# Reading the interface between a nanobody and a DUF3168 protein

The target is a DUF3168 domain-containing protein, possibly shown here as a single domain. Its binding site combines helical surface with neighbouring loops.

Target sequence: MNISEELQRYLYAKLRTVPEVLTLAGGRVYDRVPDNATFPYVSFGPSDIVDDGAECIEAETHTIQLDVWSRAVGKGECKNITDGVKKALIRDTPALSDNAIVEMTVPYCQVVTDPDGLTSHGIIQVEIKVEIA

Starting nanobody: QVQLVESGGGLVQPGGSLRLSCAASGFTFDEFAMNWVRQPPGKGLEWVSGIHIDGDGTTYADSVEGRFTIIRDNDKKMVYLQMTSLKTEDTAVYYCARYVDYSGDQPRWHEGQGTQVTVSS

The predicted pose of the binder on its target:
Amino acid sequence: MNISEELQRYLYAKLRTVPEVLTLAGGRVYDRVPDNATFPYVSFGPSDIVDDGAECIEAETHTIQLDVWSRAVGKGECKNITDGVKKALIRDTPALSDNAIVEMTVPYCQVVTDPDGLTSHGIIQVEIKVEIA
Amino acid sequence: QVQLVESGGGLVQPGGSLRLSCAASGFTFDEFAMNWVRQPPGKGLEWVSGIHIDGDGTTYADSVEGRFTIIRDNDKKMVYLQMTSLKTEDTAVYYCARYVDYSGDQPRWHEGQGTQVTVSS
């Protein structure tokens, strides 16, 4: 299993049990969002990998975006779910089977309203530095 | 019409066990995560536990983790809360609840009439 797949599986399992995700979003976490998805939900957005190694050390930095989608009145529902996800991730020290995770952080986290004026969008960018075995 | 009916509460000594049950009707049960919330004497509602629609994801408040187990049966439209190692602090009215929406800074719930759990020597 490659590092990217392992990280996504880890995040998927973690997200489904974040209290705010389970209670407010029914644990709805998607890689591919269904056509008639029930709001609110969390989805995996863009990801990126950058070589971050040095001589004698193989390392990569993965950036994975998580998206929270809400159509409740106002931003409160979206903010609560987004904050719950952020808190869960910054308190975590994940371990991968074949690789050591050096650091997991959330350098960017914002809730905005989409142009339709009806959908609140929580944007969470997760940065994970991995030492490759 | 949404109906949630809790049962199984009672008086128990500290360290004891109880199993709460919730019968659900009037909605598509397997499309909703289900929760237990409780109201201790003189306090507001406190979330206790939640369970994913298919039963494979659960989460618990810190105060009950390791002692309580939430279970659902989608065929029977039932939610259960198995409580062990009960403490006097667990004394409360327990409600089976379905999340409705978010109002201001608080979630809103559909909940039943509740079942009283009293933990006393």

Residues are numbered sequentially along each chain, without an antibody numbering scheme. All structures and effects on binding here come from a computational model, and none from a laboratory measurement.

At the start, the nanobody's second binding loop (CDR2) gathers around target R16. Its third (CDR3) reaches target T23 and L24, and a separate helical stretch bearing G76, E77 and N80. Each trial alters the best design so far and is compared with it.

## CDR2 beside target R16

What does G57→A do in CDR2?

Prediction: The variant ranks higher, and A57 is carried forward. Glycine only grazes target L22, while alanine lightly touches R16 as well. The added methyl group may fill a little space or steady the loop, though the contact change is small.

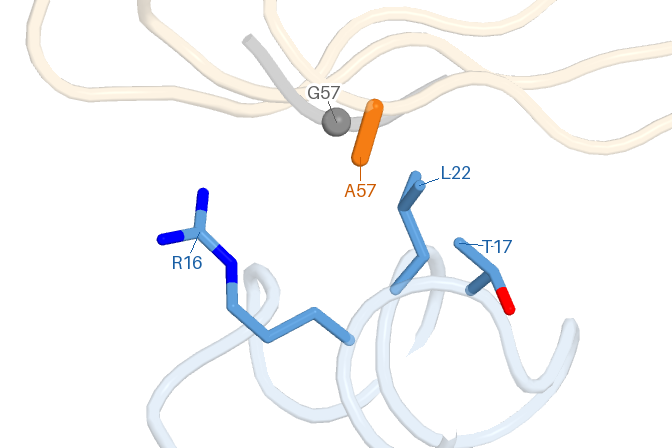
G57→A near target R16, T17 and L22, with the old side chain in gray, the new one in orange and target residues in blue. In every panel, a dashed line is a polar contact in that particular model; the text counts only contacts that most of the models share.

How does H52→S fare in the same loop?

Prediction: It is expected to give a stronger binder, and S52 is kept. Histidine hydrogen-bonds to target R16 and rests against R16 and G27. Serine retains the bond and lies against target L22. Binder A33 also gains contact with L22, and binder I53 meets target G26 with a backbone-to-backbone hydrogen bond, although binder D56 loses its salt bridge to R16. The smaller side chain probably lets the loop settle closer.

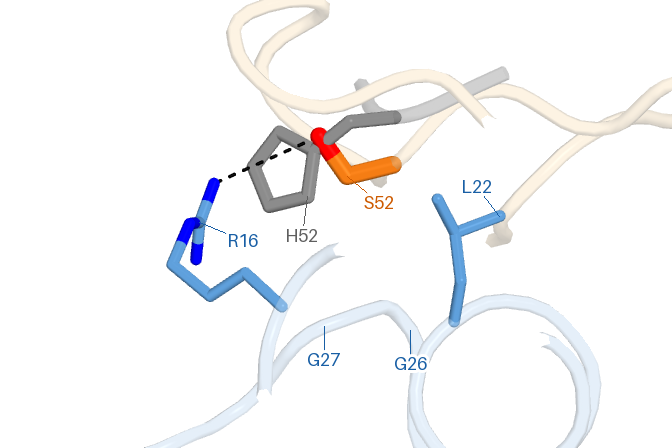
H52→S beside target R16, L22, G26 and G27.

## CDR3 and CDR2 across the helical surface

What happens with Y102→H in CDR3?

Prediction: The design ranks far lower. Tyrosine lies across target G76, E77 and N80, and with histidine the nanobody cannot be placed reliably. The smaller, more polar ring may cover this helix poorly.

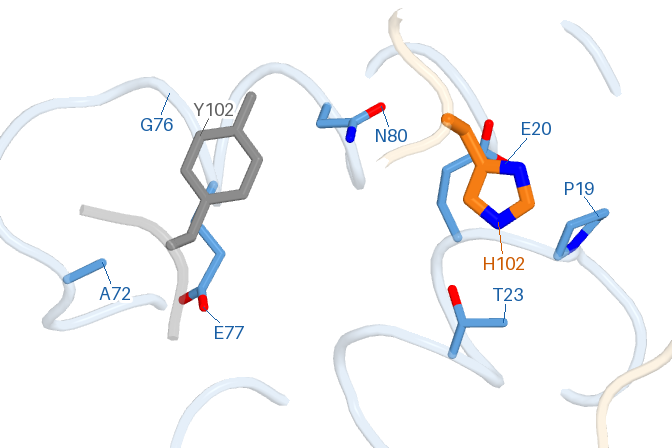
Y102→H overlaid on the earlier pose, with target residues including G76, E77 and N80.

What about G50→W with T58→H, at either end of CDR2?

Prediction: The pair is predicted to be very damaging. Binder G50 and T58 both skim target L22, with T58 also brushing target T17, and the variant has no dependable pose. Tryptophan could be too bulky here, but the two effects cannot be separated.

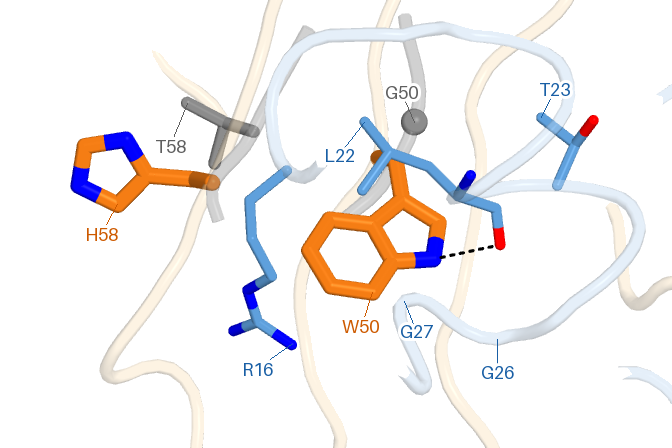
G50→W and T58→H with target R16, L22, T23, G26 and G27.

How does CDR3 respond to G104→Y?

Prediction: Much weaker binding is expected. Glycine makes only glancing contact with target V73 and G76, and the tyrosine variant's placement is uncertain. These contacts do not explain the loss, though the loop may need a backbone shape that glycine adopts easily.

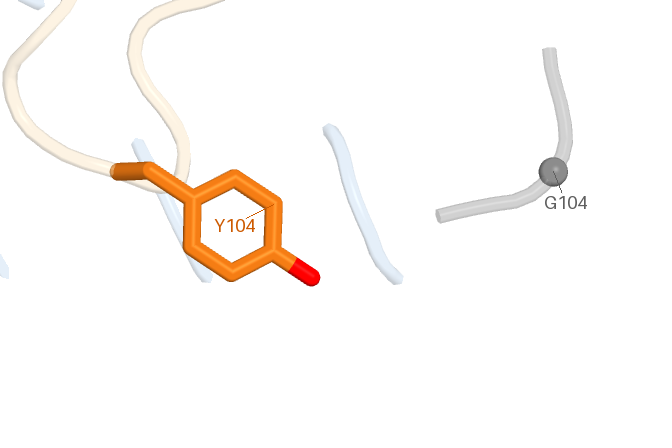
G104→Y overlaid on the earlier pose, with no target residue close enough to draw.

What follows from combining D54→S and Y102→L?

Prediction: This variant ranks far lower. Serine cannot form the salt bridge between binder D54 and target R16, and leucine replaces the ring lying against target G76, E77 and N80. No reliable complex emerges, and this trial alone cannot divide the blame.

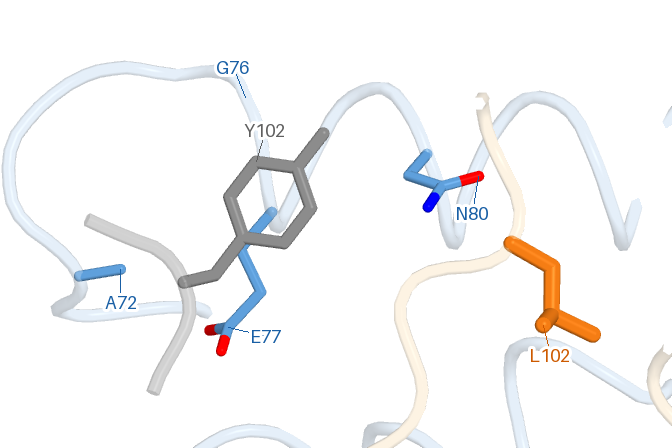
Y102→L overlaid on the earlier pose, beside target A72, G76, E77 and N80.

What does Y99→L do near the start of CDR3?

Prediction: The nanobody is predicted to bind far more weakly. Tyrosine rests against target L24 and hydrogen-bonds to target E77, whereas the leucine variant has no convincing placement. Leucine is hydrophobic but has no hydroxyl, so it probably cannot serve both partners.

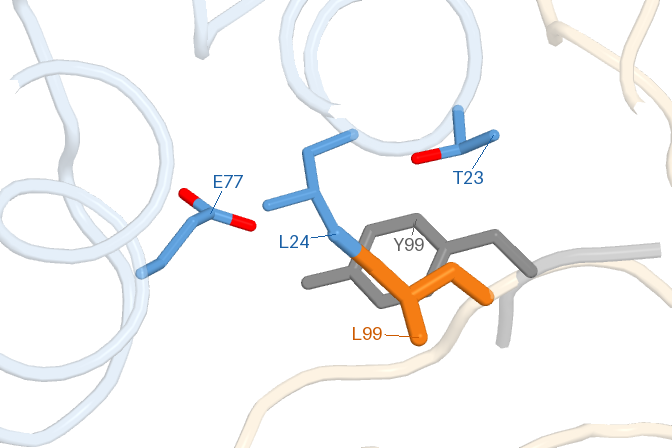
Y99→L with target T23, L24 and E77.

Back in CDR2, how does S52→R fare?

Prediction: It is predicted to be severely damaging. Serine hydrogen-bonds to target R16 and touches L22, while arginine leaves the pose unresolved. A long, positive side chain may both crowd the loop and repel R16.

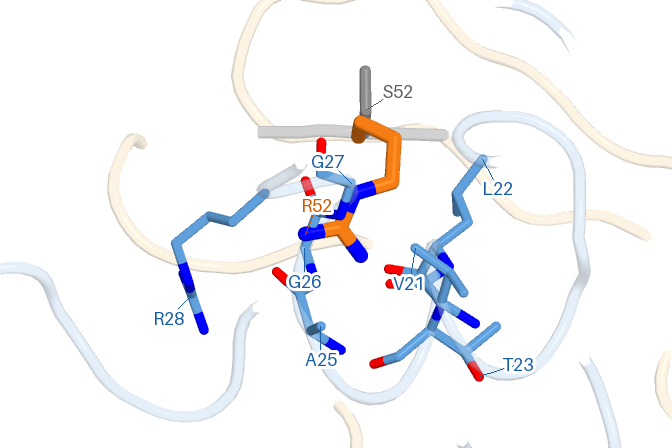
S52→R overlaid on the earlier pose, with target residues including L22, G26, G27 and R28.

What does Y102→L do on its own?

Prediction: A much weaker binder is expected. Leucine gives up tyrosine's contacts with target G76, E77 and N80 and finds no lasting replacement. The nanobody shifts, and binder S52 loses its hydrogen bond to target R16. This substitution is thus damaging in the model even with binder D54 intact, suggesting that Y102 helps position the whole nanobody.

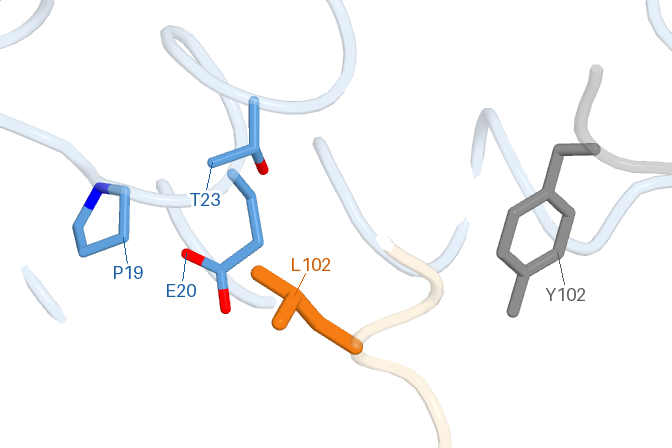
Y102→L with the old binder overlaid on the new pose, near target P19, E20 and T23.

## Around target T23, L24 and R16

What is the effect of W109→T, late in CDR3?

Prediction: The design ranks far lower. Tryptophan only brushes target T23, and threonine makes no consistent contact, yet the pose moves. Binder I53 loses its hold on target G26, where binder A33 now forms a backbone hydrogen bond. Binder Y99 switches its hydrogen bond from target E77 to R28, and binder D56 regains its salt bridge to target R16. The large ring may brace CDR3 in a way these new contacts cannot replace.

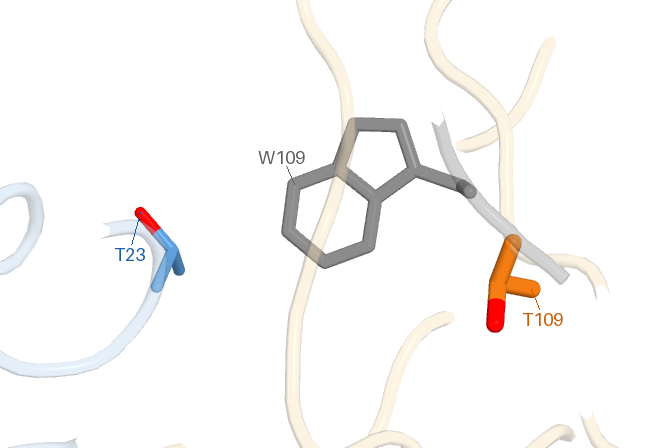
W109→T beside target T23.

How do D56→E in CDR2 and V100→K in CDR3 fare together?

Prediction: The pair is predicted to be advantageous, and both join the best design so far. Binder position 56 stays in faint contact with target R16, and position 100 has no persistent target contact before or after. Elsewhere, binder W109 comes to rest against target L24. The benefit may be indirect, and neither substitution can be credited alone.

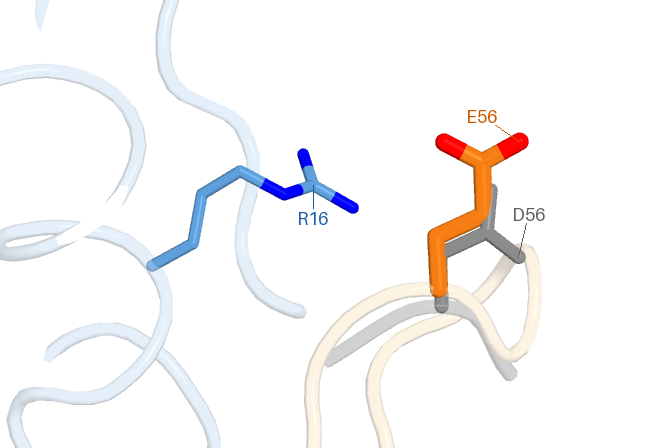
D56→E beside target R16.

In this background, what does W109→S do?

Prediction: The variant is predicted to bind much more weakly. Tryptophan's contact with target L24 gives way to a complex that cannot be modelled with confidence. As with threonine, a small polar side chain seems a poor stand-in for a broad hydrophobic ring.

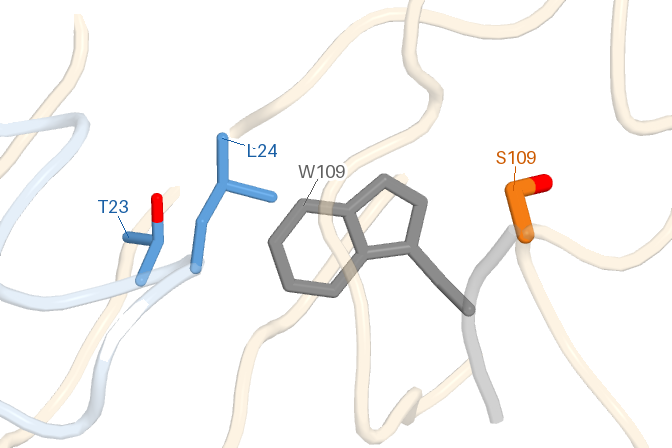
W109→S with target T23 and L24.

## In and around the contacts with target L22 and G26

What happens when A33→R in CDR1 accompanies I53→L in CDR2?

Prediction: The combination ranks far lower. Binder A33 nestles against target L22 and G26, while binder I53 touches G26 and hydrogen-bonds to its backbone. The variant finds no trustworthy pose. Arginine may overfill the space, but a contribution from leucine cannot be excluded.

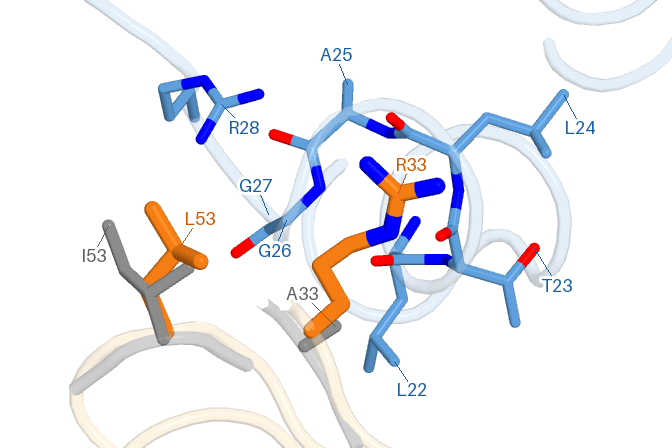
A33→R and I53→L overlaid on the earlier pose, along target L22 through R28.

How does G50→L fare just ahead of CDR2?

Prediction: It is expected to give a weaker binder. Leucine presses against target L22 and T23, where glycine hardly reaches L22, and binder E31 gains a hydrogen bond to target T38. However, binder A33 loses target L22, binder A57 loses target R16, and binder T59 loses its hydrogen bond to the backbone of target T17. The added bulk seems to make contacts at its neighbours' expense.

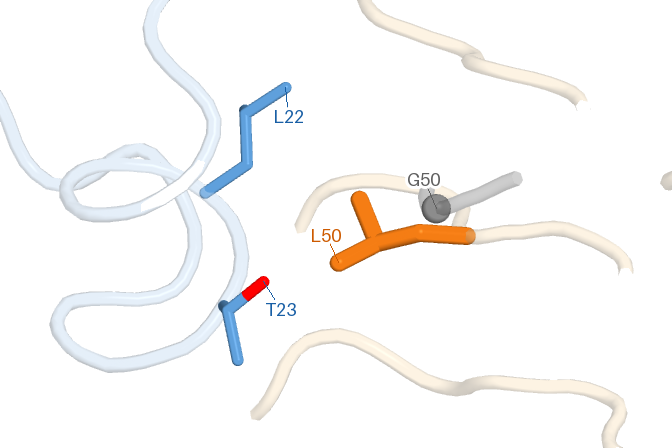
G50→L with target L22 and T23.

What does F32→Y do in CDR1?

Prediction: It is predicted to be tolerated, ranking about the same, and is not carried forward. Neither ring engages the target consistently, so the extra hydroxyl probably has little to offer.

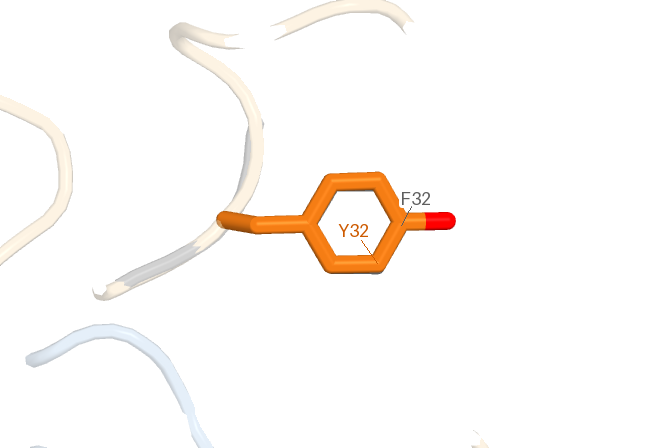
F32→Y, with no target residue close enough to draw.

## The G76 to N80 helix and R16 on the target

What is the effect of Y102→K?

Prediction: Far weaker binding is predicted. Tyrosine covers target G76, E77 and N80 and hydrogen-bonds to N80, while the lysine variant cannot be positioned with any certainty. Lysine could in principle pair with E77, but charge apparently does not replace the ring's fit.

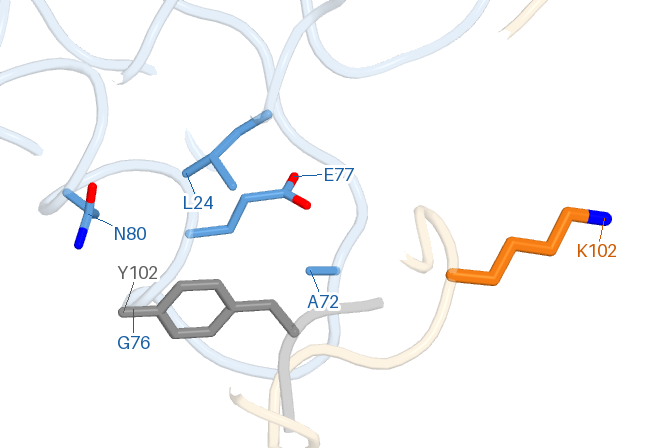
Y102→K overlaid on the earlier pose, with target L24, A72, G76, E77 and N80.

How does CDR2 respond to S52→D?

Prediction: The variant ranks far lower. Aspartate turns serine's hydrogen bond with target R16 into a salt bridge, and binder Y102 gains contact with target L24. But binder A33 parts from target L22, and binder I53 loses both its packing and its backbone hydrogen bond with target G26. The loop's close fit appears to matter more than the new charge pair.

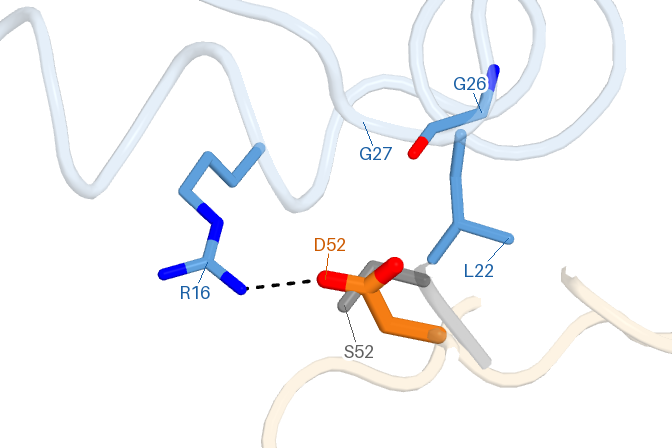
S52→D beside target R16, L22, G26 and G27.

What does Y102→I do?

Prediction: It is predicted to be highly damaging. Tyrosine sits against target G76, E77 and N80, hydrogen-bonding to N80, and with isoleucine no credible pose emerges. A branched aliphatic side chain offers neither a flat face nor a hydroxyl, and either may matter.

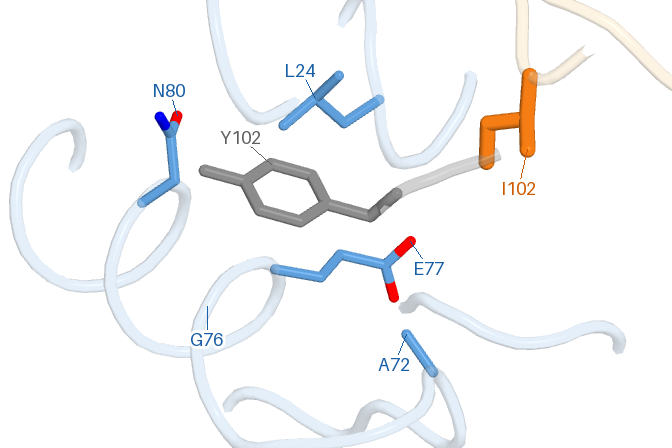
Y102→I overlaid on the earlier pose, with target L24, A72, G76, E77 and N80.

## The interface as a whole

The best design overall carries H52→S, D56→E, G57→A and V100→K. It ranks far higher than the start, and its interface is predicted with confidence.

Final nanobody: QVQLVESGGGLVQPGGSLRLSCAASGFTFDEFAMNWVRQPPGKGLEWVSGISIDGEATTYADSVEGRFTIIRDNDKKMVYLQMTSLKTEDTAVYYCARYKDYSGDQPRWHEGQGTQVTVSS

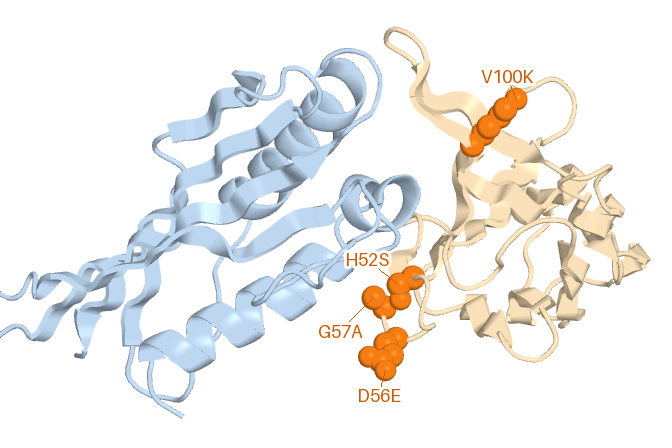
The final complex, with the target in pale blue, the binder in pale orange and side chains that differ from the start as orange spheres.

The predictions favor large aromatic side chains in the binder's CDR3: Y99 to bridge target L24 and E77, Y102 to cover target G76, E77 and N80, and W109 beside target L24. Every replacement tried at these positions ranks far lower.

Around target R16, L22 and G26, they favor small, uncharged binder residues, with serine at 52, alanine at 57, glycine at 50 and probably alanine at 33. This close fit accompanies the backbone hydrogen bond from binder I53 to target G26. Binder D54 supplies a negative partner for target R16, while binder T59, W47 and E31 meet target T17, T23 and R28 respectively, although no trial isolates their contributions.

The predictions argue against bulk at binder position 50, charge at 52, tyrosine in place of G104, and the loss of any of those CDR3 aromatics. On this target, they favor preserving the fit of the loops over adding a contact that disturbs it.